Mutating a nanobody against a Comamonadaceae SH3b domain-containing protein

A tryptophan sits on a strand at the binding site of this SH3b domain-containing protein from Comamonadaceae, close to a patch of acidic residues. The structures here are modeled, so every effect on binding is a prediction rather than a measurement.

Target sequence: MMFARSLRLSTPRLVLMLLLMLATVSTAWAREMVSAARDGTTLRAGPGTKHEARWQVDKGYPLEVLRRQGGWLQVRDFEGDRSWVARSVTNRTPHVVSTAGRLNIRASAAPRARILAVAEYGEVLRVLGSQGDWLKVRSSHGRVGWVSKRLTWGR

Starting nanobody, numbered sequentially along the chain: QVQLVESGGGLVQAGGSLRLSCAASGFTFSISRIHWYRQAPGKEREWVAAIRLYSGRTHYADSVKGRFTISRDNAKNTVYLQMNSLKPEDTAVYYCNVKAVSDGVDWEPYWGQGTQVTVSS

Predicted starting complex, target first:
């Protein structure tokens, strides 16, 4: 006794399921980023000023938030180091760091555009906008131009 | 006052090795990140390597990966650059660099005077 049943999903239910999957995928892949609010921001071994200082960073230094504990954030940086930072010395202004030894800052969002300046490895850049594979940035020396996204980390 | 003093430069034949030192004082060494840079005549300064002194994590320019090793001795407040398989293209003045806070001075970059490395063919 063989019954072949075709499963028919109604178009509204299929569209709703696809929309829900797209929404959940978007939220599941979003990283939370913060930036150091000032020069010399201290990253620590634990959540609290009594915990050992591990390193200090530039204003704008981008940090990925891994978890929260009270007034403290556990964070990861572009080199994969985990640490803790006081939430009060962070903000949401978007920044990246150069992951290249030399990062060209160009006059336009094109690979052959004139080079205006060069950012160094680990140099912090404020993000002003994006276009395709390019970020518009302001360097630590005030230079505004375009950098390749793939040579940066943060936001 | 922040001081960085490079040493260990010299003349070496291609394929040879040198070990540079960067002696540091006047800031909190263990929470810093120290870089090596180099500048050849007529060229822009080029980043070479970095070390985060707390963890010992390192990163290198592609041109030196596998040949150069940055390391530290936190007890001596010293960073080293071991340079192996040297090429004429490695000829440059080598500088170490740090950003730090010092007495009465906010977060600033500091540079050593540099040490000359010359690689003959």
């Amino acid at each position: 006794m063989m019954f072949a049943r075709s499963l028919r999903l109604s178009t509204p239910r299929l569209v709703l399921m696809l929309l829900l999957m797209l929404a959940t995928v978007s939220t599941a892949w979003a990283r939370e980023m913060v930036s150091a609010a000032r020069d010399g921001t201290t990253l620590r071994a634990g959540p609290g000023t009594k915990h050992e200082a591990r390193w200090q960073v530039d204003k704008g230094y981008p940090l990925e938030v891994l978890r929260r504990q009270g007034g403290w954030l556990q964070v990861r940086d572009f080199e994969g180091d985990r640490s803790w930072v006081a939430r009060s010395v962070t903000n949401r202004t978007p920044h990246v760091v150069s992951t290249a030894g030399r990062l060209n800052i160009r006059a336009s969002a094109a690979p052959r555009a004139r080079i205006l300046a060069v950012a160094e490895y680990g140099e912090v850049l404020r993000v002003l906008g994006s276009q395709g594979d390019w970020l518009k940035v302001r360097s630590s020396h005030g230079r505004v131009g375009w950098v390749s996204k793939r040579l940066t980390w943060g936001r | 006052q922040v001081q960085l003093v490079e040493s260990g430069g010299g003349l070496v034949q291609a394929g040879g090795s040198l070990r540079l030192s960067c002696a540091a004082s006047g800031f909190t060494f263990s929470i810093s990140r120290i870089h090596w840079y180099r500048q050849a005549p007529g060229k822009e300064r080029e980043w070479v390597a970095a070390i985060r002194l707390y963890s010992g994590r390192t990163h290198y320019a592609d041109s030196v990966k596998g040949r150069f090793t940055i390391s530290r001795d936190n007890a001596k407040n010293t960073v080293y650059l071991q340079m192996n398989s040297l090429k004429p293209e490695d000829t440059a003045v080598y500088y170490c660099n740090v950003k730090a806070v010092s007495d009465g001075v906010d977060w600033e970059p500091y540079w050593g005077q540099g040490t000359q490395v010359t690689v003959s063919s």

Each mutant is compared with the parent sequence, the best design up to that point.

I check Arg33Glu, in CDR1, in silico, and it looks like a major downgrade. The arginine rests against target Phe78 and forms a salt bridge with target Glu79, whereas the mutant has no reliable bound pose. Placing an acid opposite Glu79 probably turns attraction into repulsion.

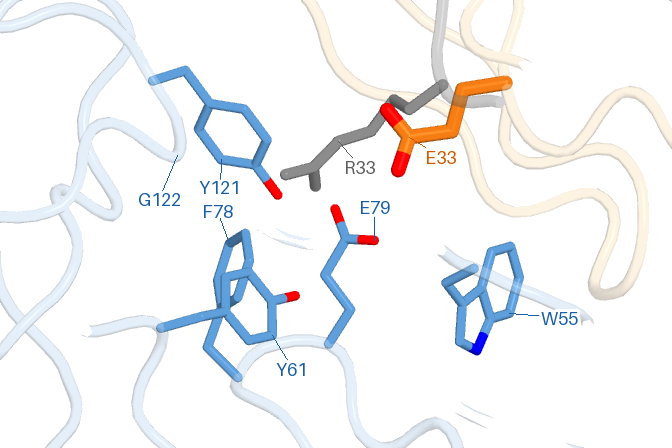
Arg33Glu, with the old side chain in gray, the new one in orange, and target residues including Trp55, Phe78 and Glu79 in blue. Here and below, any dashes link polar atoms that lie close in one sampled model; the description keeps to bonds found in a majority of the models.

With Trp107Tyr, in CDR3, the predicted affinity for the target falls sharply. The tryptophan covers target Asp39, Gly40, Gln56, Val57 and Asp58, and hydrogen-bonds to Asp58. The mutant cannot be placed on the target with confidence, which suggests that a smaller aromatic ring cannot replace the broad indole.

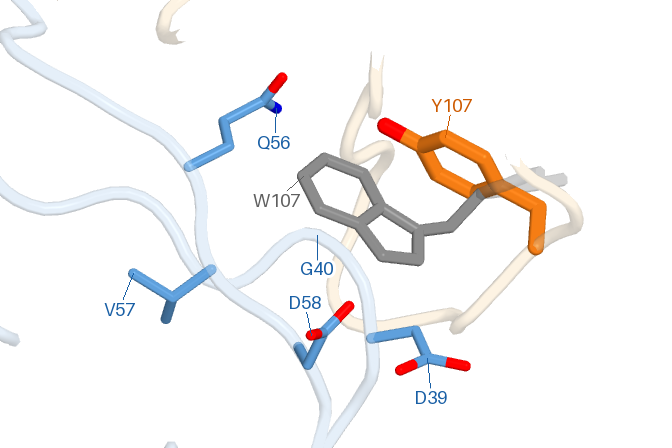
Trp107Tyr laid onto the parent's pose, beside target Asp39, Gly40, Gln56, Val57 and Asp58.

With the parent sequence as the baseline, Ile31Leu in CDR1 raises predicted affinity and is carried forward. Both isomers contact target Ala53, Arg54 and Gln56 and make a backbone-to-backbone hydrogen bond with Gln56. Nearby, target Trp55 gains contact with binder Arg33 and loses it with binder Tyr54. Leucine's branch lies farther from the backbone, which may let the loop settle better against the strand.

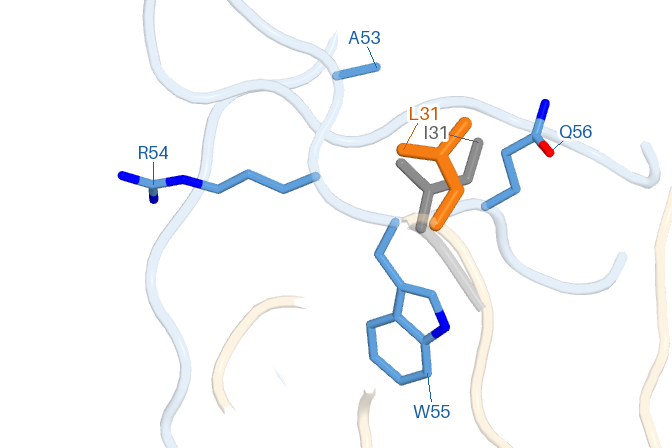
Ile31Leu beside target Ala53, Arg54, Trp55 and Gln56.

With Leu53Pro, in CDR2, the nanobody is expected to bind more tightly, and the mutation joins the parent sequence. Leucine has no consistent partner, while proline lies against target Trp55, and binder Ser55 gains a hydrogen bond to target Asp81. Proline's restricted backbone may hold the loop in a shape that suits both contacts.

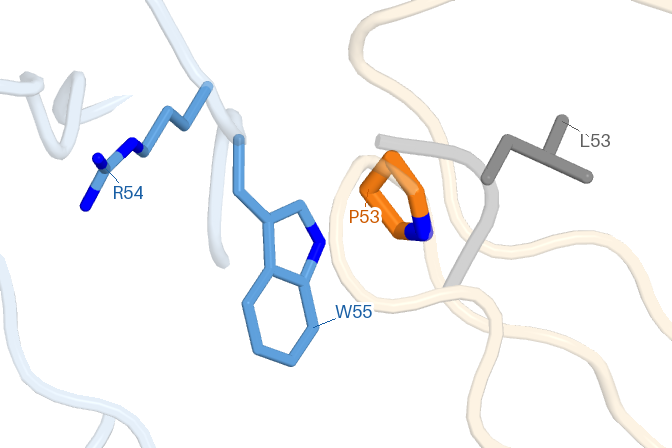
Leu53Pro beside target Arg54 and Trp55.

The way I see it, Arg57Lys in CDR2 is a predicted gain for binding, and it is kept. Lysine preserves the hydrogen bond to the backbone of target Glu79 and the salt bridge with target Asp81, while its packing shifts from Glu79 to Asp81. The slimmer cation may fit this acidic patch better.

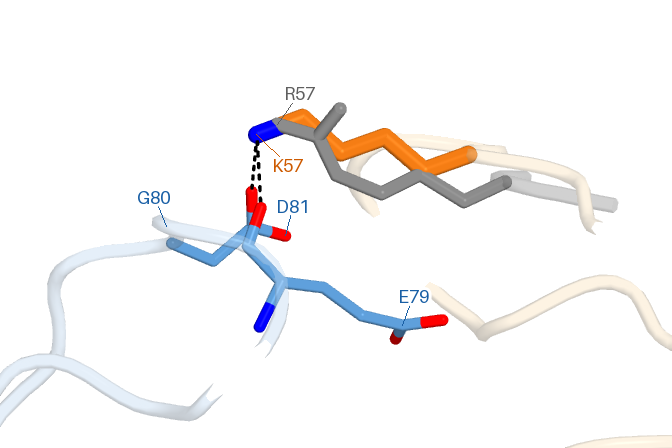
Arg57Lys beside target Glu79, Gly80 and Asp81.

Checked in silico, Leu31Thr looks like a large step down. In the current parent, leucine touches target Ala53, Arg54, Trp55 and Gln56. Threonine keeps the backbone hydrogen bond but loses the packing against Trp55 and Gln56, probably because it is shorter and more polar. New contacts from binder Trp47 to target Glu120 and binder Arg52 to target Glu79 do not compensate.

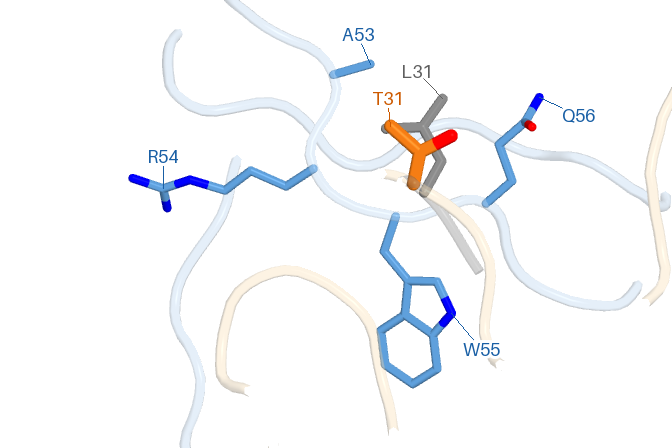
Leu31Thr beside target Ala53, Arg54, Trp55 and Gln56.

With Leu31Asp, the computed affinity drops steeply. No dependable pose emerges to compare with leucine's fit along target Ala53 to Gln56. Even with target Arg54 nearby, burying a carboxylate in place of a hydrocarbon is likely to be costly.

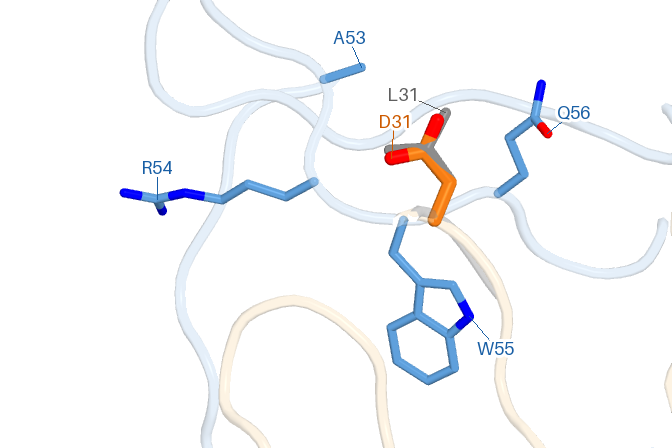
Leu31Asp laid onto the parent's pose, beside target Ala53 through Gln56.

Relative to the parent sequence, Tyr54Leu in CDR2 greatly lowers predicted affinity. The tyrosine lies against target Arg54 and hydrogen-bonds to it, while the mutant's placement is uncertain. Leucine has neither a hydroxyl nor a flat ring, and either could matter next to an arginine.

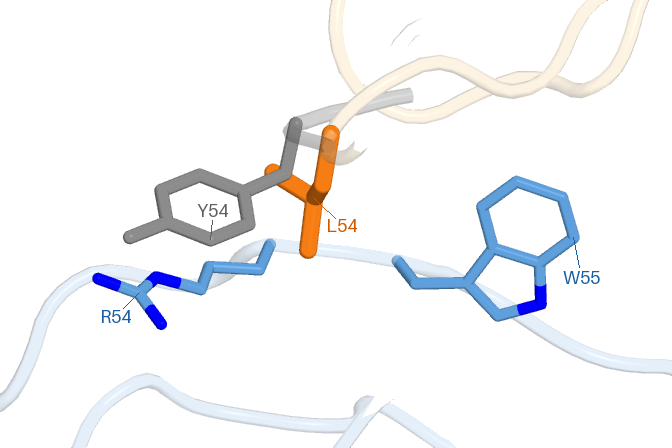
Tyr54Leu beside target Arg54 and Trp55.

With Arg33Gln, the nanobody is expected to bind less tightly. Glutamine still touches target Trp55 but gives up the salt bridge with target Glu79. Binder Trp47 gains contact with target Glu120, and binder Arg52 picks up contacts with target Tyr61 and Glu79 while losing its packing against Asp81. Together with Arg33Glu, this points to a preference for positive charge here.

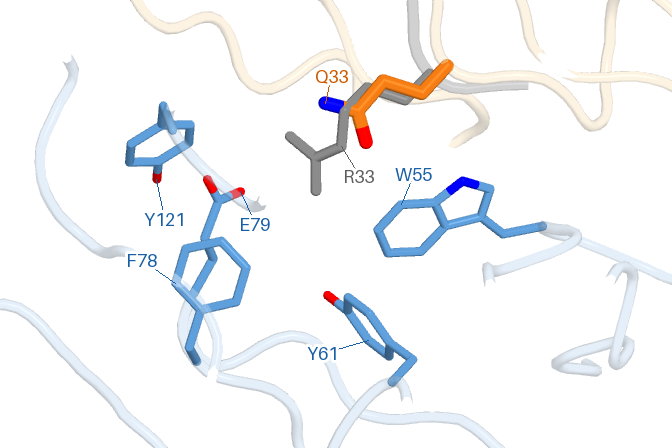
Arg33Gln among target Trp55, Tyr61, Phe78, Glu79 and Tyr121.

I read His59Ile, in CDR2, as a heavy predicted loss for binding. Both side chains sit against target Tyr121, so the contacts do not explain the result. A flat, polar ring may simply suit that tyrosine better than a branched aliphatic group.

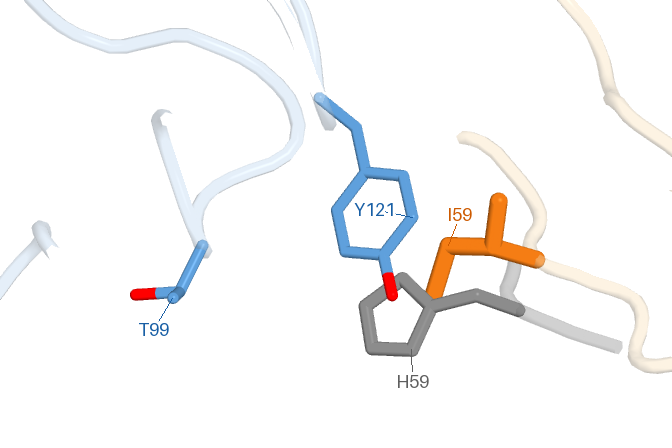
His59Ile beside target Thr99 and Tyr121.

In silico, Arg52Gly in CDR2 looks like a downgrade. The arginine leans on target Trp55 and Asp81 and forms salt bridges with target Asp77, Glu79 and Asp81, whereas glycine only grazes Glu79. Target Trp55 also swaps binder Arg33 for binder Tyr54, and binder Lys57 gains packing against target Glu79. The lost charge pairing is the likeliest cause.

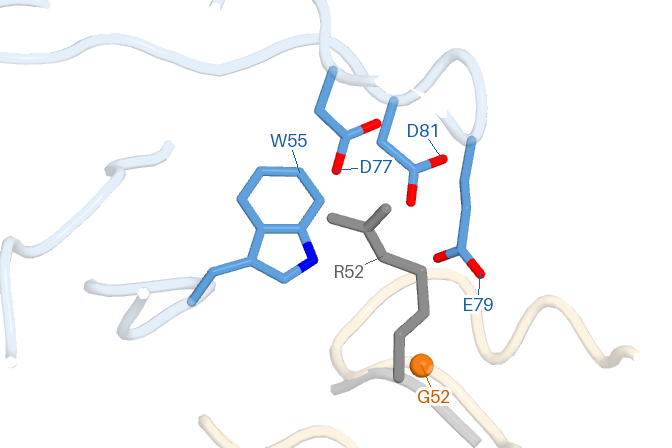
Arg52Gly among target Trp55, Asp77, Glu79 and Asp81.

With Tyr54Arg, the modeled affinity falls a long way. The parent's tyrosine engages target Arg54 through packing and a hydrogen bond, but the mutant yields no trustworthy complex. Repulsion between the new arginine and the target's is a plausible contributor.

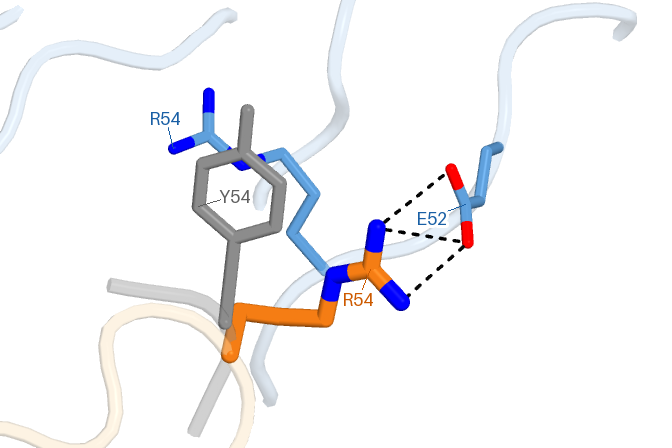
Tyr54Arg beside target Glu52 and Arg54.

Against the parent sequence, Lys99Ile in CDR3 lowers predicted affinity by a wide margin. Lysine forms a salt bridge with target Asp58, which isoleucine hardly reaches. Binder Arg52 gains packing against target Glu79, but that apparently cannot make up for the missing ion pair.

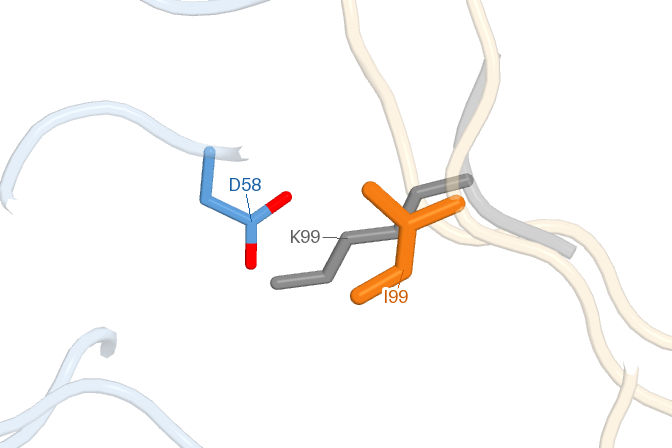
Lys99Ile beside target Asp58.

With Leu31His, the nanobody is expected to bind far less tightly. Leucine's contacts along target Ala53 to Gln56 give way to a pose too uncertain to interpret. A rigid, polar ring presumably fits this surface poorly.

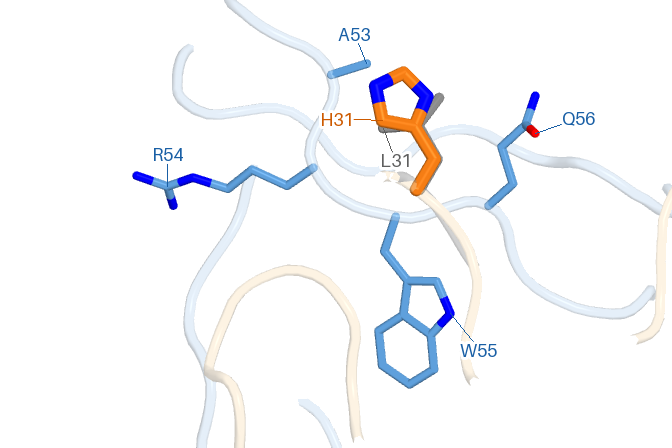
Leu31His laid onto the parent's pose, beside target Ala53 through Gln56.

As I see it, Val101Phe in CDR3 is a computed gain for binding, and it enters the parent sequence. Valine makes no lasting contact, while phenylalanine reaches target Gly40 and Gln56, which binder Trp107 also touches. The added packing may help, though so might the removal of valine's branch next to the backbone.

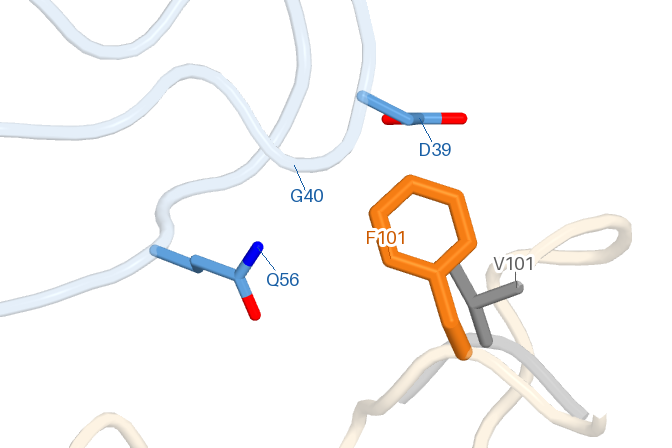
Val101Phe beside target Asp39, Gly40 and Gln56.

I check Leu31Pro in silico, and it looks like a severe downgrade. Proline retains the backbone hydrogen bond and the contacts with target Ala53, Trp55 and Gln56, but loses target Arg54. Binder Trp107 also stops packing against target Val57 and Asp58, while binder Arg52 gains packing against target Glu79. The constrained ring may disturb how the nanobody sits along the whole strand.

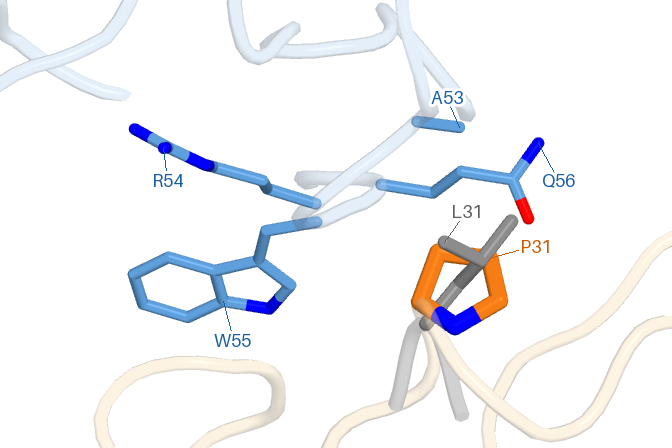
Leu31Pro beside target Ala53, Arg54, Trp55 and Gln56.

With Phe101Ser, the predicted affinity stays about where it was, and the parent keeps phenylalanine. Serine loses the contacts with target Gly40 and Gln56. Binder Lys99 switches its salt bridge from target Asp58 to Asp39, and binder Trp107 loses its contact with target Val57 and its hydrogen bond to Asp58. The ring's packing therefore seems dispensable, perhaps because CDR3 finds another arrangement that serves as well.

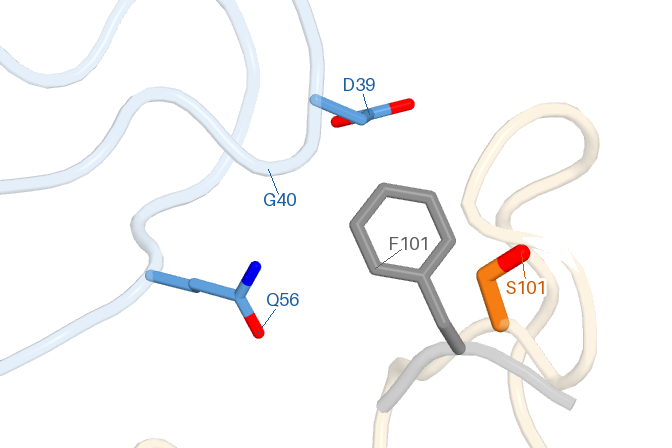
Phe101Ser beside target Asp39, Gly40 and Gln56.

With Tyr54Ser, the nanobody is expected to bind less tightly. Serine still touches target Arg54 but no longer hydrogen-bonds to it, probably because its hydroxyl falls short. The loss is milder than with leucine or arginine, suggesting that a small side chain is easier to accommodate than a mismatched larger one.

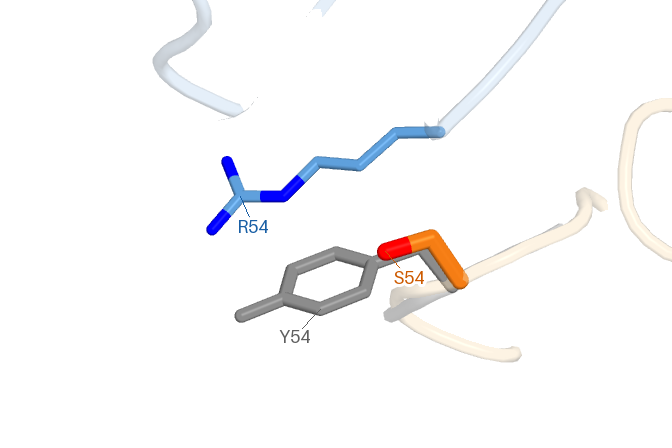
Tyr54Ser beside target Arg54.

The best design overall is Ile31Leu + Leu53Pro + Arg57Lys + Val101Phe. It is predicted to bind far better than the starting nanobody, and its interface is modeled with confidence.

Final sequence: QVQLVESGGGLVQAGGSLRLSCAASGFTFSLSRIHWYRQAPGKEREWVAAIRPYSGKTHYADSVKGRFTISRDNAKNTVYLQMNSLKPEDTAVYYCNVKAFSDGVDWEPYWGQGTQVTVSS

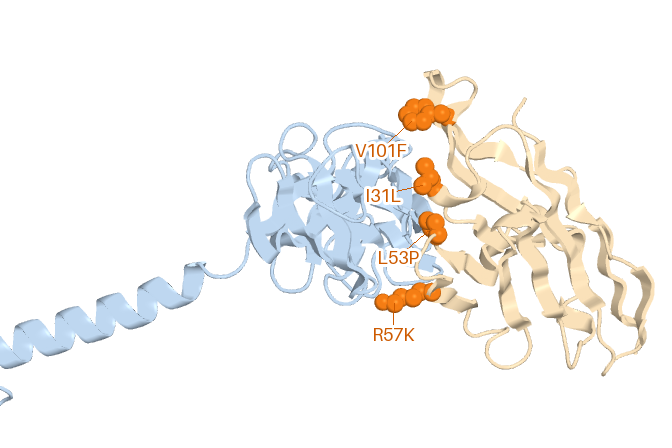
The whole final complex, with the target in pale blue, the nanobody in pale orange, and the side chains that differ from the start as orange spheres.

The predictions favor a binder that fits closely along target Ala53 to Gln56. Leucine does this best among the residues tried at binder position 31, combining nonpolar packing with a backbone hydrogen bond. Proline at binder position 53 suits target Trp55, and tyrosine at binder position 54 suits target Arg54. Opposite the acids, positive charge is favored: binder Arg33, Arg52 and Lys57 for the patch formed by target Asp77, Glu79 and Asp81, and binder Lys99 for target Asp58. Binder Trp107 is worth keeping for its broad ring, as is binder His59 against target Tyr121. Binder position 101 is more permissive, with phenylalanine favored over valine and serine doing about as well as phenylalanine.

The predictions argue against polar, charged or proline residues at binder position 31, against removing the positive charge at 33, 52 or 99, and against shrinking the ring at 107. They also disfavor isoleucine at 59 and every replacement tried at 54, including arginine, so positive charge appears useful only where it is suitably paired with an acid.